Tuning an antibody Fv against elongation factor Tu

The target, from gammaproteobacterial elongation factor Tu (possibly a single domain): MSFTILAEVEVIKVEHKDCLARFASGARPTISYKGLEVSGSSFASCAINLGDVEEAFPGDKLEIEIGFLNPELHESLMYVGLEFGLYAGPWMIAKGTVSLLSNSI

The starting antibody Fv: VH: QVQLQQPGAELVKPGASVKLSCKASGYTFTKHSMHWVKQRPGRGLEWIGRIYPRSGMIAYNEKFKSKATLQVDKPSSTAYMQLSSLTSEDSAVYYCARDNYPNLSSHLYWGQGTTLTVSS VL: QAVVTQESALTTSPGETVTLTCRSSTGAVTDRHYANWVQEKPDHLFTGLIGGTSNRVPGVPARFSGSLIGDKAALTITGGQTEDEAIYFCALYHNGLYVFGGGTKLTVL

Backbone model:
């Protein structure tokens, strides 16, 4: 748990019967952002923490914590103001912007 | 009812450090972040930074990054701000203010402020 | 770093509508700035009025409303009262940071 970000996110309504994803604390969506492709993939696993909120809903605007399975990769690529998407399978479930990095000096 | 208790005044000498306190009650201290704000007479408000008590992460206004250190003591539900190398420019009223993290569409709850006087 | 600009002073009369504005040096103020409005009364009594551009704090009188007008955040007081004489600050969120305006002194005559 060496690299964590805080990010401004807006939860997006996905009106598709096949999307059963919930935007809840402890969920493990995938993240995509410009620059991630150097890893050989456009998506990476992450985990979200909504603090004391158990679940957020479309239209909600939150500042949340995001952790990563491969934190060293993201630490080298991410910066304050970086925009990203969070996905459940093919569907974007949230849009985000990095607000704070835990290793930021 | 949310309450943020701050000492009314502090008097310190130039070159010293001071640690200002903000005791929170009426909510679970670790659920929200705490902001610190400086007010000088006729100069409006300056945001110093915020601390997230659960994670310990801190966001600073760059202007204050070398001046202020934010801390929390979870057992006592108290936030602290240490100001170092005090000068007359640091004489001001300092407020703590609680937000409704993680909700960005919310407002702040304010303490009554501590008047800091730096005098030789 | 962004500069947030407010009118230095405004004068109104009881029953009149007045609008205070909040402008950012970096461009148009949007819903992503989550504009906050705070009232200061003597002695250093701060009361939150509006958060997230337009969300009135519970217990705040309905005459206070927040909005975006053009490129600015706005606080509108509809039917102002003598007790509304105060200093009003806005604060804008930007990438994890907050910036306050200089404050508007509202005089109600």
């Amino acid at each position: 748990m060496s690299f964590t970000i805080l990010a401004e996110v807006e939860v997006i309504k996905v009106e598709h019967k096949d999307c059963l994803a919930r935007f809840a604390s402890g969920a493990r969506p995938t993240i995509s952002y410009k620059g991630l492709e150097v890893s050989g993939s456009s998506f990476a696993s992450c985990a979200i923490n909504l603090g004391d909120v158990e679940e957020a809903f479309p239209g909600d605007k939150l500042e949340i914590e995001i952790g990563f399975l491969n934190p060293e990769l993201h630490e080298s690529l991410m910066y304050v103001g970086l925009e990203f998407g969070l996905y459940a399978g093919p569907w974007m479930i949230a849009k985000g912007t990095v607000s704070l990095l835990s290793n930021s000096i | 009812q949310v309450q943020l208790q701050q000492p009314g005044a502090e008097l310190v000498k130039p070159g010293a450090s001071v640690k200002l306190s903000c005791k929170a009650s009426g909510y679970t201290f670790t659920k929200h972040s705490m902001h610190w704000v400086k007010q000088r007479p006729g100069r409006g408000l300056e945001w110093i930074g915020r601390i997230y008590p659960r994670s310990g992460m801190i966001a600073y206004n760059e202007k204050f990054k070398s001046k202020a250190t934010l801390q929390v003591d979870k057992p006592s539900s108290t936030a602290y701000m240490q100001l170092s190398s005090l000068t007359s420019e640091d004489s001001a009223v300092y407020y703590c203010a609680r937000d409704n993290y993680p909700n960005l569409s919310s407002h702040l709850y304010w303490g009554q402020g501590t008047t800091l006087t730096v005098s030789s | 770093q962004a500069v947030v600009t407010q009118e230095s002073a405004l004068t109104t009369s009881p029953g009149e509508t007045v609008t205070l504005t909040c402008r950012s040096s970096t461009g148009a103020v949007t819903d992503r700035h989550y504009a906050n409005w705070v009232q200061e009364k003597p002695d250093h009594l701060f009361t939150g009025l509006i958060g997230g551009t337009s969300n009135r704090v519970p217990g705040v009188p309905a005459r206070f409303s927040g909005s975006l007008i053009g490129d600015k955040a706005a606080l509108t007081i509809t039917g102002g009262q003598t007790e509304d004489e105060a200093i009003y600050f806005c604060a804008l969120y930007h990438n994890g940071l907050y910036v306050f305006g200089g404050g508007t002194k509202l005089t109600v005559l």

The site combines strands and adjoining loops, with acidic target residues E8, D52, E63 and E65 among hydrophobic ones such as L6, V53, L62 and L100. At the start, heavy CDR-H2 lies over target L6 and L100, CDR-H3 pairs backbone to backbone with target K61 and E63, and light CDR-L1 reaches target E8.

Numbering runs sequentially along each chain rather than following an antibody scheme. Antibody residues are marked heavy or light, and unmarked ones belong to the target. All structures and effects here are computer predictions, and none comes from a binding measurement. Each mutant is built on and compared with the reference, meaning the best design so far.

The first mutant combines light D31→S and R32→D. Light D31 grazes K61, while light R32 forms a salt bridge with E8 and a hydrogen bond to T97. Predicted affinity is lower, and no reliable pose emerges. Putting an acid where arginine pairs with E8 probably turns attraction into repulsion, though both mutations may contribute.

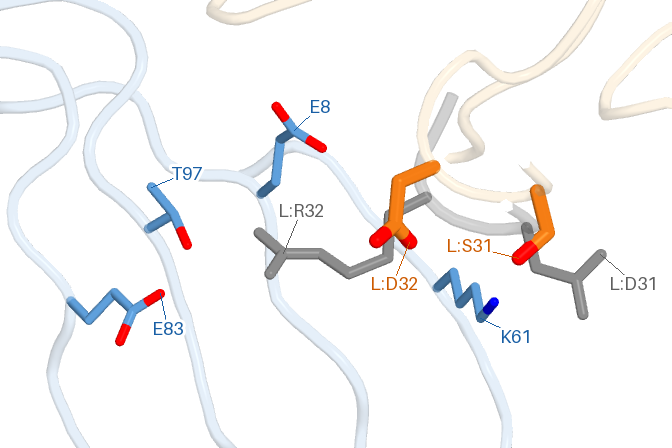
Light D31→S and R32→D near target E8, K61 and T97, with old side chains gray, new ones orange and target residues blue. These views use one predicted model apiece and draw its polar contacts as dashes; only those that persist from model to model count as bonds in the text.

Next come heavy I58→L, at a CDR-H2 residue that just brushes L100, and light R32→S, again at the partner of E8. The pair underperforms badly in silico, with no dependable binding mode. Serine is short and neutral, which suggests that losing the salt bridge may be costly even without repulsion.

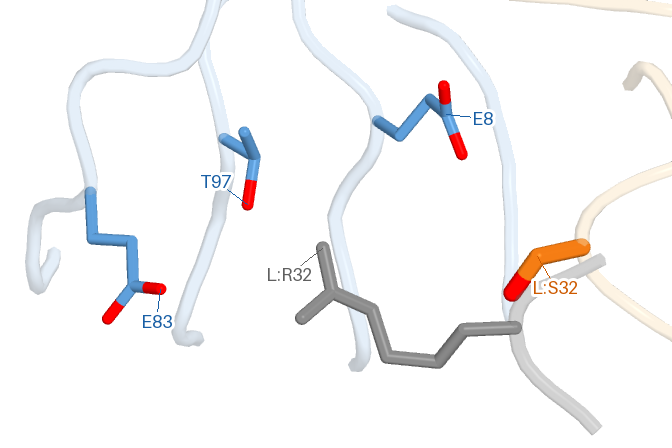
Light R32→S beside target E8 and T97.

Heavy M57→V changes a CDR-H2 methionine resting against L6, L100, L101 and S102. This mutant scores below the reference in the prediction, and its placement is uncertain. Valine is also hydrophobic, but it is short and branched, so it probably cannot spread across the patch as a flexible methionine can.

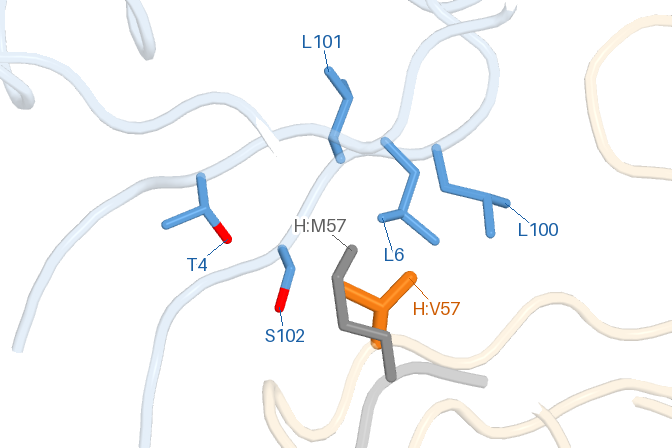
Heavy M57→V near target L6, L100, L101 and S102.

Heavy H32→Y alters a CDR-H1 residue with no consistent target contact. Predicted affinity is essentially unchanged. The tyrosine only skims D52, and heavy M57 loses touch with L101. The larger ring seems to find little to do here, and the starting design remains the reference.

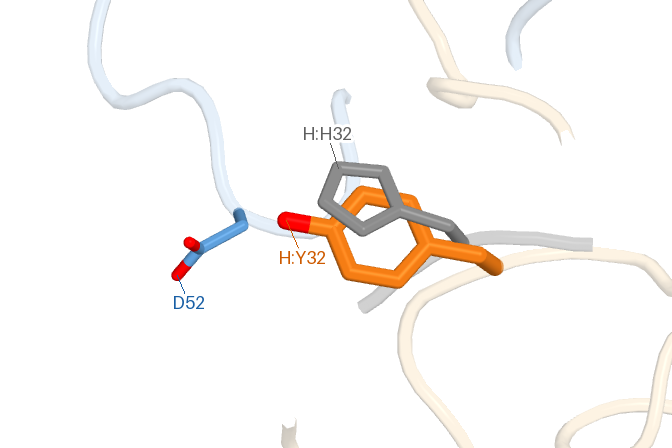
Heavy H32→Y beside target D52.

Heavy S33→R in CDR-H1 is paired with heavy H107→F in CDR-H3. Neither original residue holds a steady contact. The mutant comes out far ahead in the prediction and becomes the reference. Heavy R33 forms a salt bridge with E63, which heavy R50 also engages, while heavy F107 stays off the target. The surroundings shift too: heavy Y52 gains N49 and E65, and heavy M57 gains T4 but loses L101. The added charge pairing is the likeliest explanation, although the two mutations are not separated.

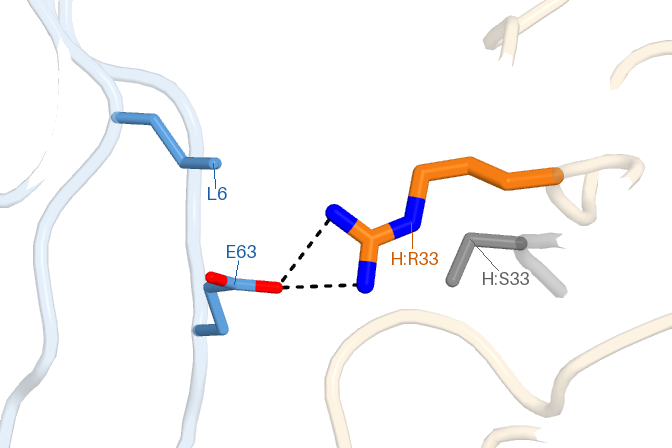
Heavy S33→R near target L6 and E63.

On this background, heavy H32→Y is combined with heavy Y101→R. The histidine now lightly touches D52. The CDR-H3 tyrosine lies against N49, G51 and I64 and hydrogen bonds to the backbone of N49 and E65. Predicted affinity is much lower, with no convincing pose. Since heavy H32→Y was neutral earlier, suspicion falls on the arginine.

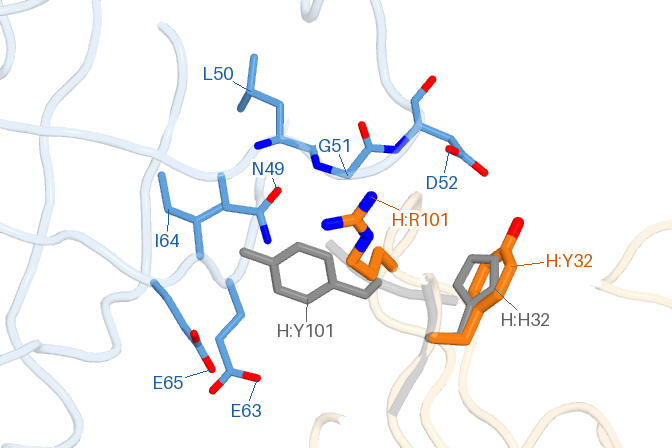
Heavy H32→Y and Y101→R, overlaid on the reference pose, near target N49, G51, D52, I64 and E65.

Heavy Y101→R alone removes the same ring and backbone hydrogen bonds. It is predicted to diminish binding sharply and again leaves the pose unresolved, so this mutation is enough to account for the previous loss. Although the site is acidic, this spot offers mainly backbone and uncharged surface, which a flat ring with a hydroxyl probably fits better.

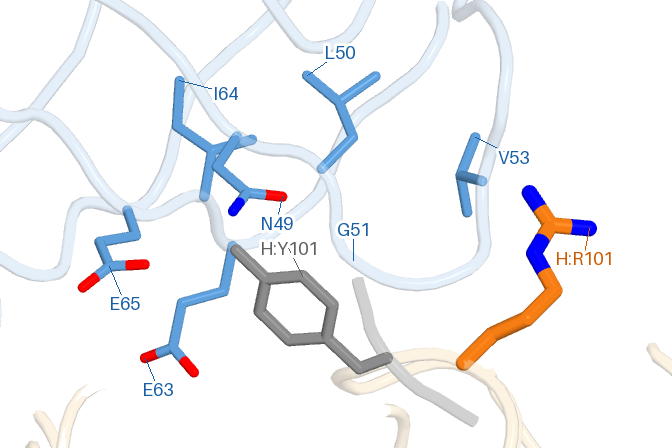
Heavy Y101→R near target N49, G51, I64 and E65.

Heavy R33→S and R54→G replace the arginines that respectively bridge to E63 and hydrogen bond to N49. The result falls far behind in the prediction. Neither small residue keeps a steady contact, and heavy Y52 returns from N49 and E65 to E63, its original partner. This supports a role for heavy R33, but the loss of heavy R54 may share the blame.

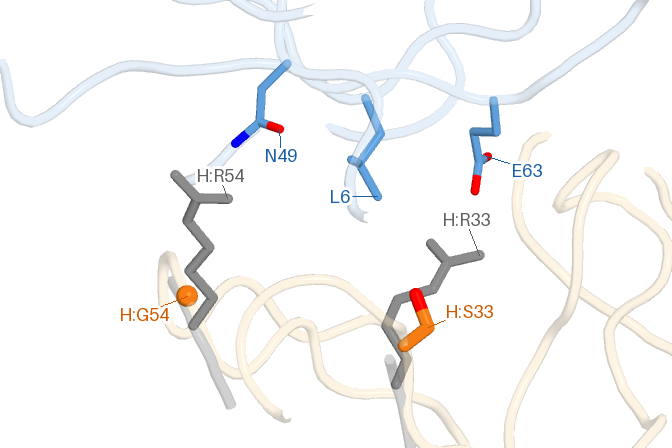
Heavy R33→S and R54→G near target N49 and E63.

The next mutant carries heavy Y52→Q and L104→D. The CDR-H2 tyrosine hydrogen bonds to N49 and leans on E65, and the CDR-H3 leucine sits against L62 and E63. It scores far below the reference in silico and has no settled pose. Both mutations remove packing surface, and the aspartate would bring a negative charge close to E63, so either could be responsible.

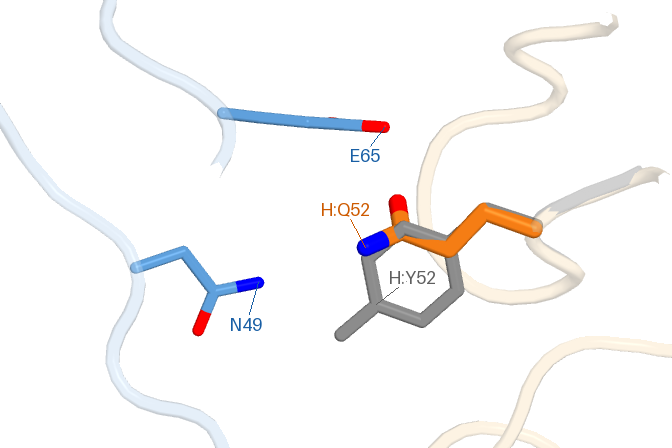
Heavy Y52→Q, overlaid on the reference pose, near target N49 and E65.

Heavy Y52→H and R54→P replace two hydrogen-bonding partners of N49, the first of which also contacts E65. Predicted affinity drops steeply, and the complex cannot be placed with confidence. Histidine lacks tyrosine's reach, while proline cannot donate a hydrogen bond and may distort the loop.

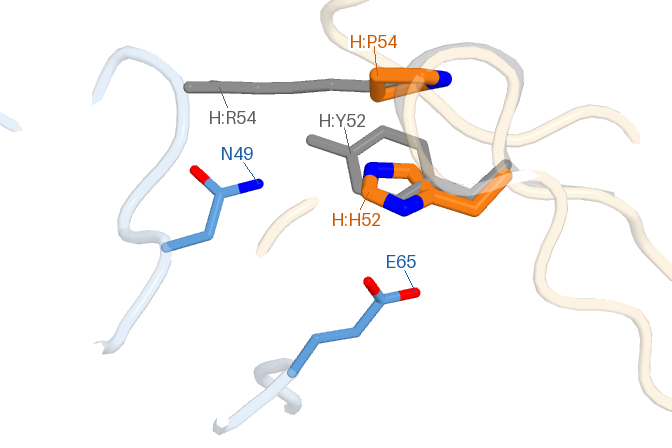
Heavy Y52→H and R54→P, overlaid on the reference pose, near target N49 and E65.

Heavy S55→R comes with heavy N103→L. The CDR-H2 serine hydrogen bonds to E65, and the CDR-H3 asparagine makes glancing contact with L62. This pair outperforms the reference in silico and replaces it. Heavy R55 lies along E65 and forms a salt bridge with it. Heavy R54 now bridges to E65 as well, and heavy Y52 moves its hydrogen bond there from N49 while picking up L6. Heavy L103 still only grazes L62, so the cluster around E65 is the more plausible source of the gain.

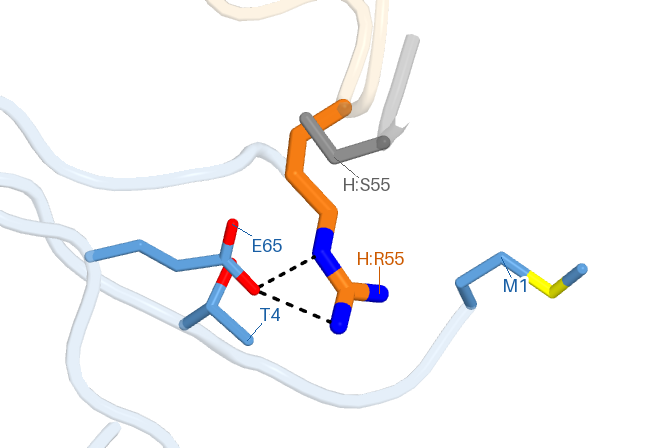
Heavy S55→R near target T4 and E65.

Heavy R55→L and M57→N change that partner of E65 and the methionine now covering T4, I5, L6, L100 and S102. The mutant is predicted to diminish binding greatly, and no trustworthy pose is found. The chemistry looks mismatched at both positions, with a hydrocarbon facing an acid and a short polar amide facing leucines.

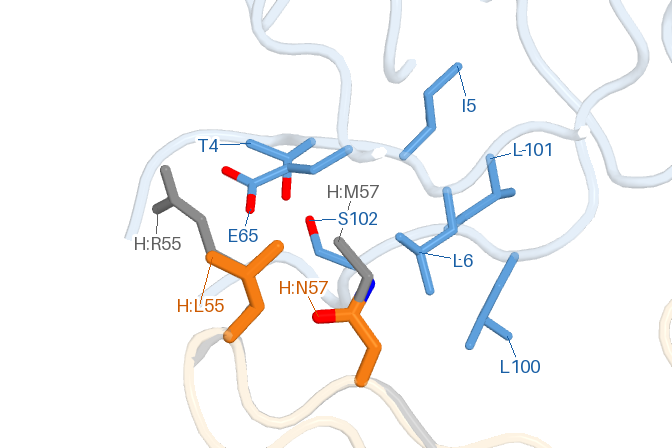
Heavy R55→L and M57→N, overlaid on the reference pose, near target L6, E65 and L100.

Heavy Y52→L and Y101→F replace two tyrosines. The first touches L6 and E65 and hydrogen bonds to E65; the second covers N49, L50, G51 and I64 and bonds to the backbone of N49 and E65. Predicted affinity is far lower. Heavy L52 keeps only L6, heavy F101 settles against L6 and G51, and the hydrogen bonds of both are gone. Hydrophobic bulk apparently cannot stand in for the hydroxyls, though the cost cannot be divided between the positions.

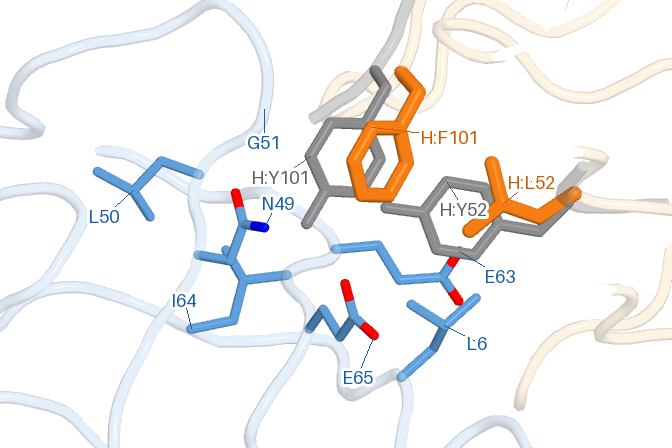
Heavy Y52→L and Y101→F near target L6, N49, G51, I64 and E65.

Heavy L104→W changes a leucine that at this stage contacts only E63. It is predicted to boost binding and is carried forward as the reference. The tryptophan spans E8, K61, L62 and E63, at the cost of heavy Y101's contact with L50 and light D31's with K61. This single mutation suggests there is room for a broad ring, which can rest on the nonpolar stems of charged side chains.

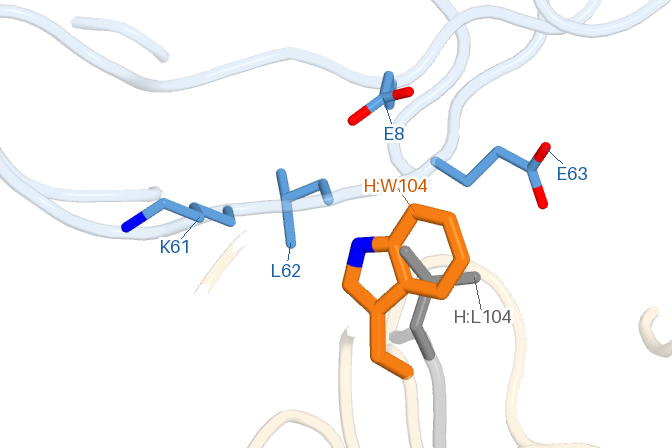
Heavy L104→W against target E8, K61, L62 and E63.

Heavy R50→N and P102→F follow. The CDR-H2 arginine forms a salt bridge with E63, and the CDR-H3 proline nestles against L50, V53 and L62 while bonding backbone to backbone with E63. The mutant underperforms by a wide margin in silico, without a credible pose. Asparagine gives up the charge, and phenylalanine may crowd the proline's niche or alter the loop's shape.

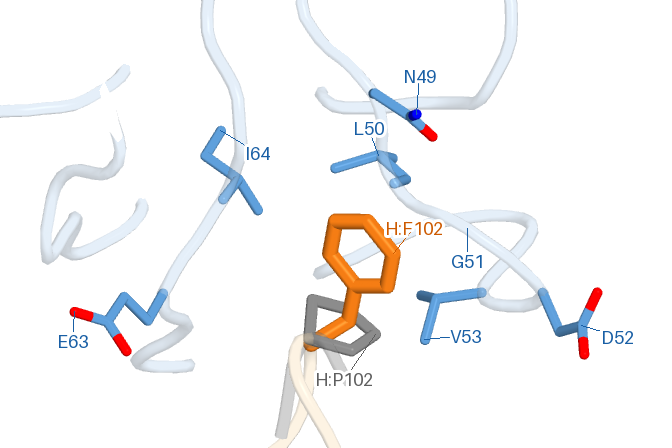
Heavy P102→F, overlaid on the reference pose, near target L50, V53 and E63.

Light D31→E and R32→I revisit the weak contact with K61 and the salt bridge to E8. This design scores well below the reference in the prediction, and its orientation is undetermined. Acidic, small polar and hydrophobic replacements for light R32 have now all accompanied losses. That points to the charge pair with E8, although each came with a second mutation.

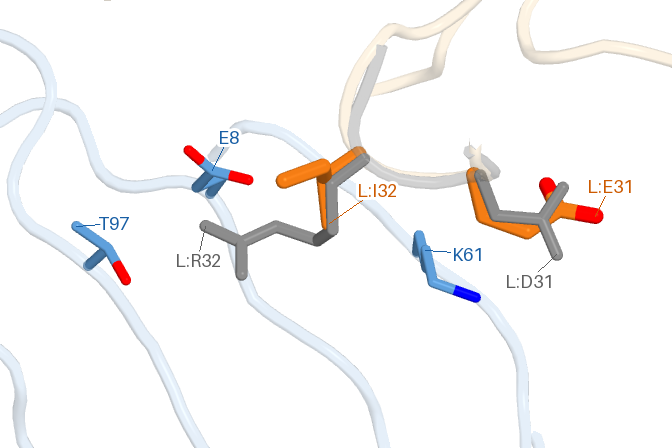
Light D31→E and R32→I, overlaid on the reference pose, near target E8 and K61.

Heavy R55→H is combined with heavy P102→D. The arginine lies on T4 and E65, hydrogen bonding to one and bridging to the other, while the proline holds L50, V53, L62 and the E63 backbone. Predicted affinity is much lower, and no clear pose results. Histidine is shorter and mostly uncharged, and aspartate would put a charge against hydrophobic residues, so both are plausible causes.

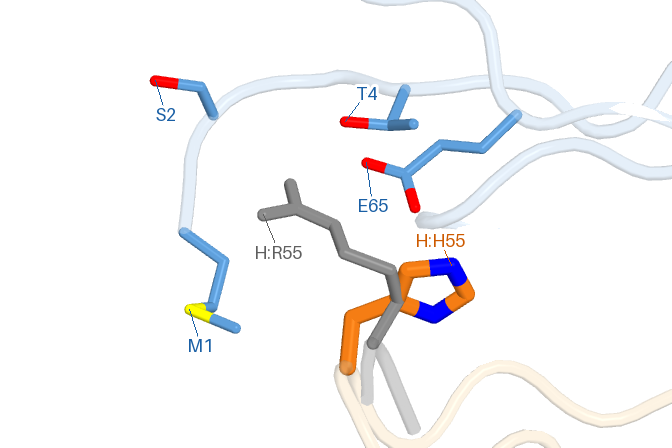
Heavy R55→H, overlaid on the reference pose, near target T4 and E65.

Heavy R50→K and Y101→V change a salt-bridge partner of E63 and the tyrosine that contacts G51, I64 and the backbone of N49 and E65. The pair comes out far behind in the prediction. Heavy K50 preserves the bridge, but heavy V101 merely brushes D52, L62 and E63. Heavy P102 also loses L50, L62 and its backbone bond, which new hydrogen bonds from heavy H32 and R33 do not appear to offset. The valine is the likelier cause, perhaps because the tyrosine helps seat CDR-H3.

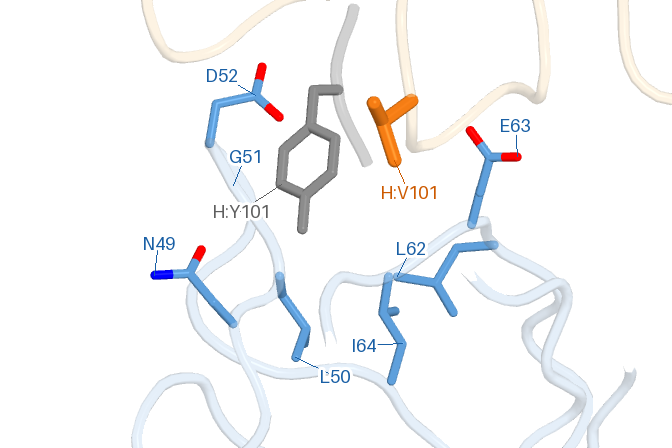
Heavy Y101→V near target N49, G51, D52, L62, E63 and I64.

The best design overall carries heavy S33→R, S55→R, N103→L, L104→W and H107→F, with the light chain unchanged. Its modelled interface is confident, and its predicted affinity is far higher than at the start.

Its sequence: VH: QVQLQQPGAELVKPGASVKLSCKASGYTFTKHRMHWVKQRPGRGLEWIGRIYPRRGMIAYNEKFKSKATLQVDKPSSTAYMQLSSLTSEDSAVYYCARDNYPLWSSFLYWGQGTTLTVSS VL: QAVVTQESALTTSPGETVTLTCRSSTGAVTDRHYANWVQEKPDHLFTGLIGGTSNRVPGVPARFSGSLIGDKAALTITGGQTEDEAIYFCALYHNGLYVFGGGTKLTVL

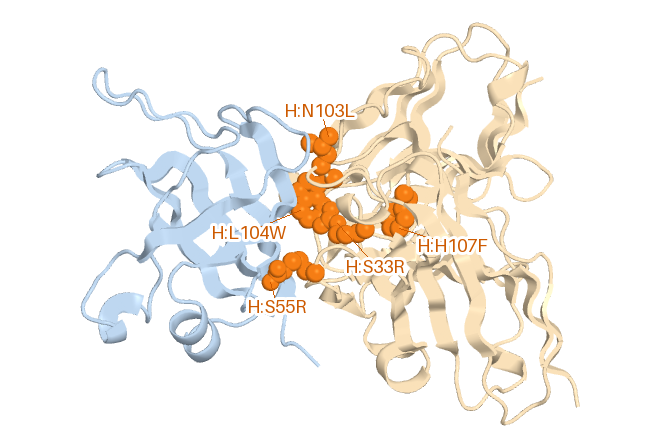
The final complex, with the target pale blue, the antibody pale orange and side chains that differ from the start as orange spheres.

For this target, the predictions favor long, positively charged side chains aimed at its acids: heavy R33 and R50 at E63, heavy R54 and R55 at E65, and light R32 at E8. Heavy K31 adds a bridge to D52 and light Y34 a hydrogen bond to E8, though neither was varied. The predictions also favor tyrosines at heavy 52 and 101 that both pack and hydrogen bond, a flexible methionine at heavy 57 over L6 and L100, a compact proline at heavy 102 by V53 and L62, and a broad tryptophan at heavy 104. Heavy L103 and F107 have no demonstrated role of their own.

The changes to avoid, judging by these predictions, are neutralizing the arginines, placing acids near E8 or E63, shortening heavy M57 and giving up the tyrosine hydroxyls. Positive charge seems to help only where it meets an acid, so arginine should not displace heavy Y101. The evidence is clearest for heavy 57, 101 and 104, where single mutants isolate the effect.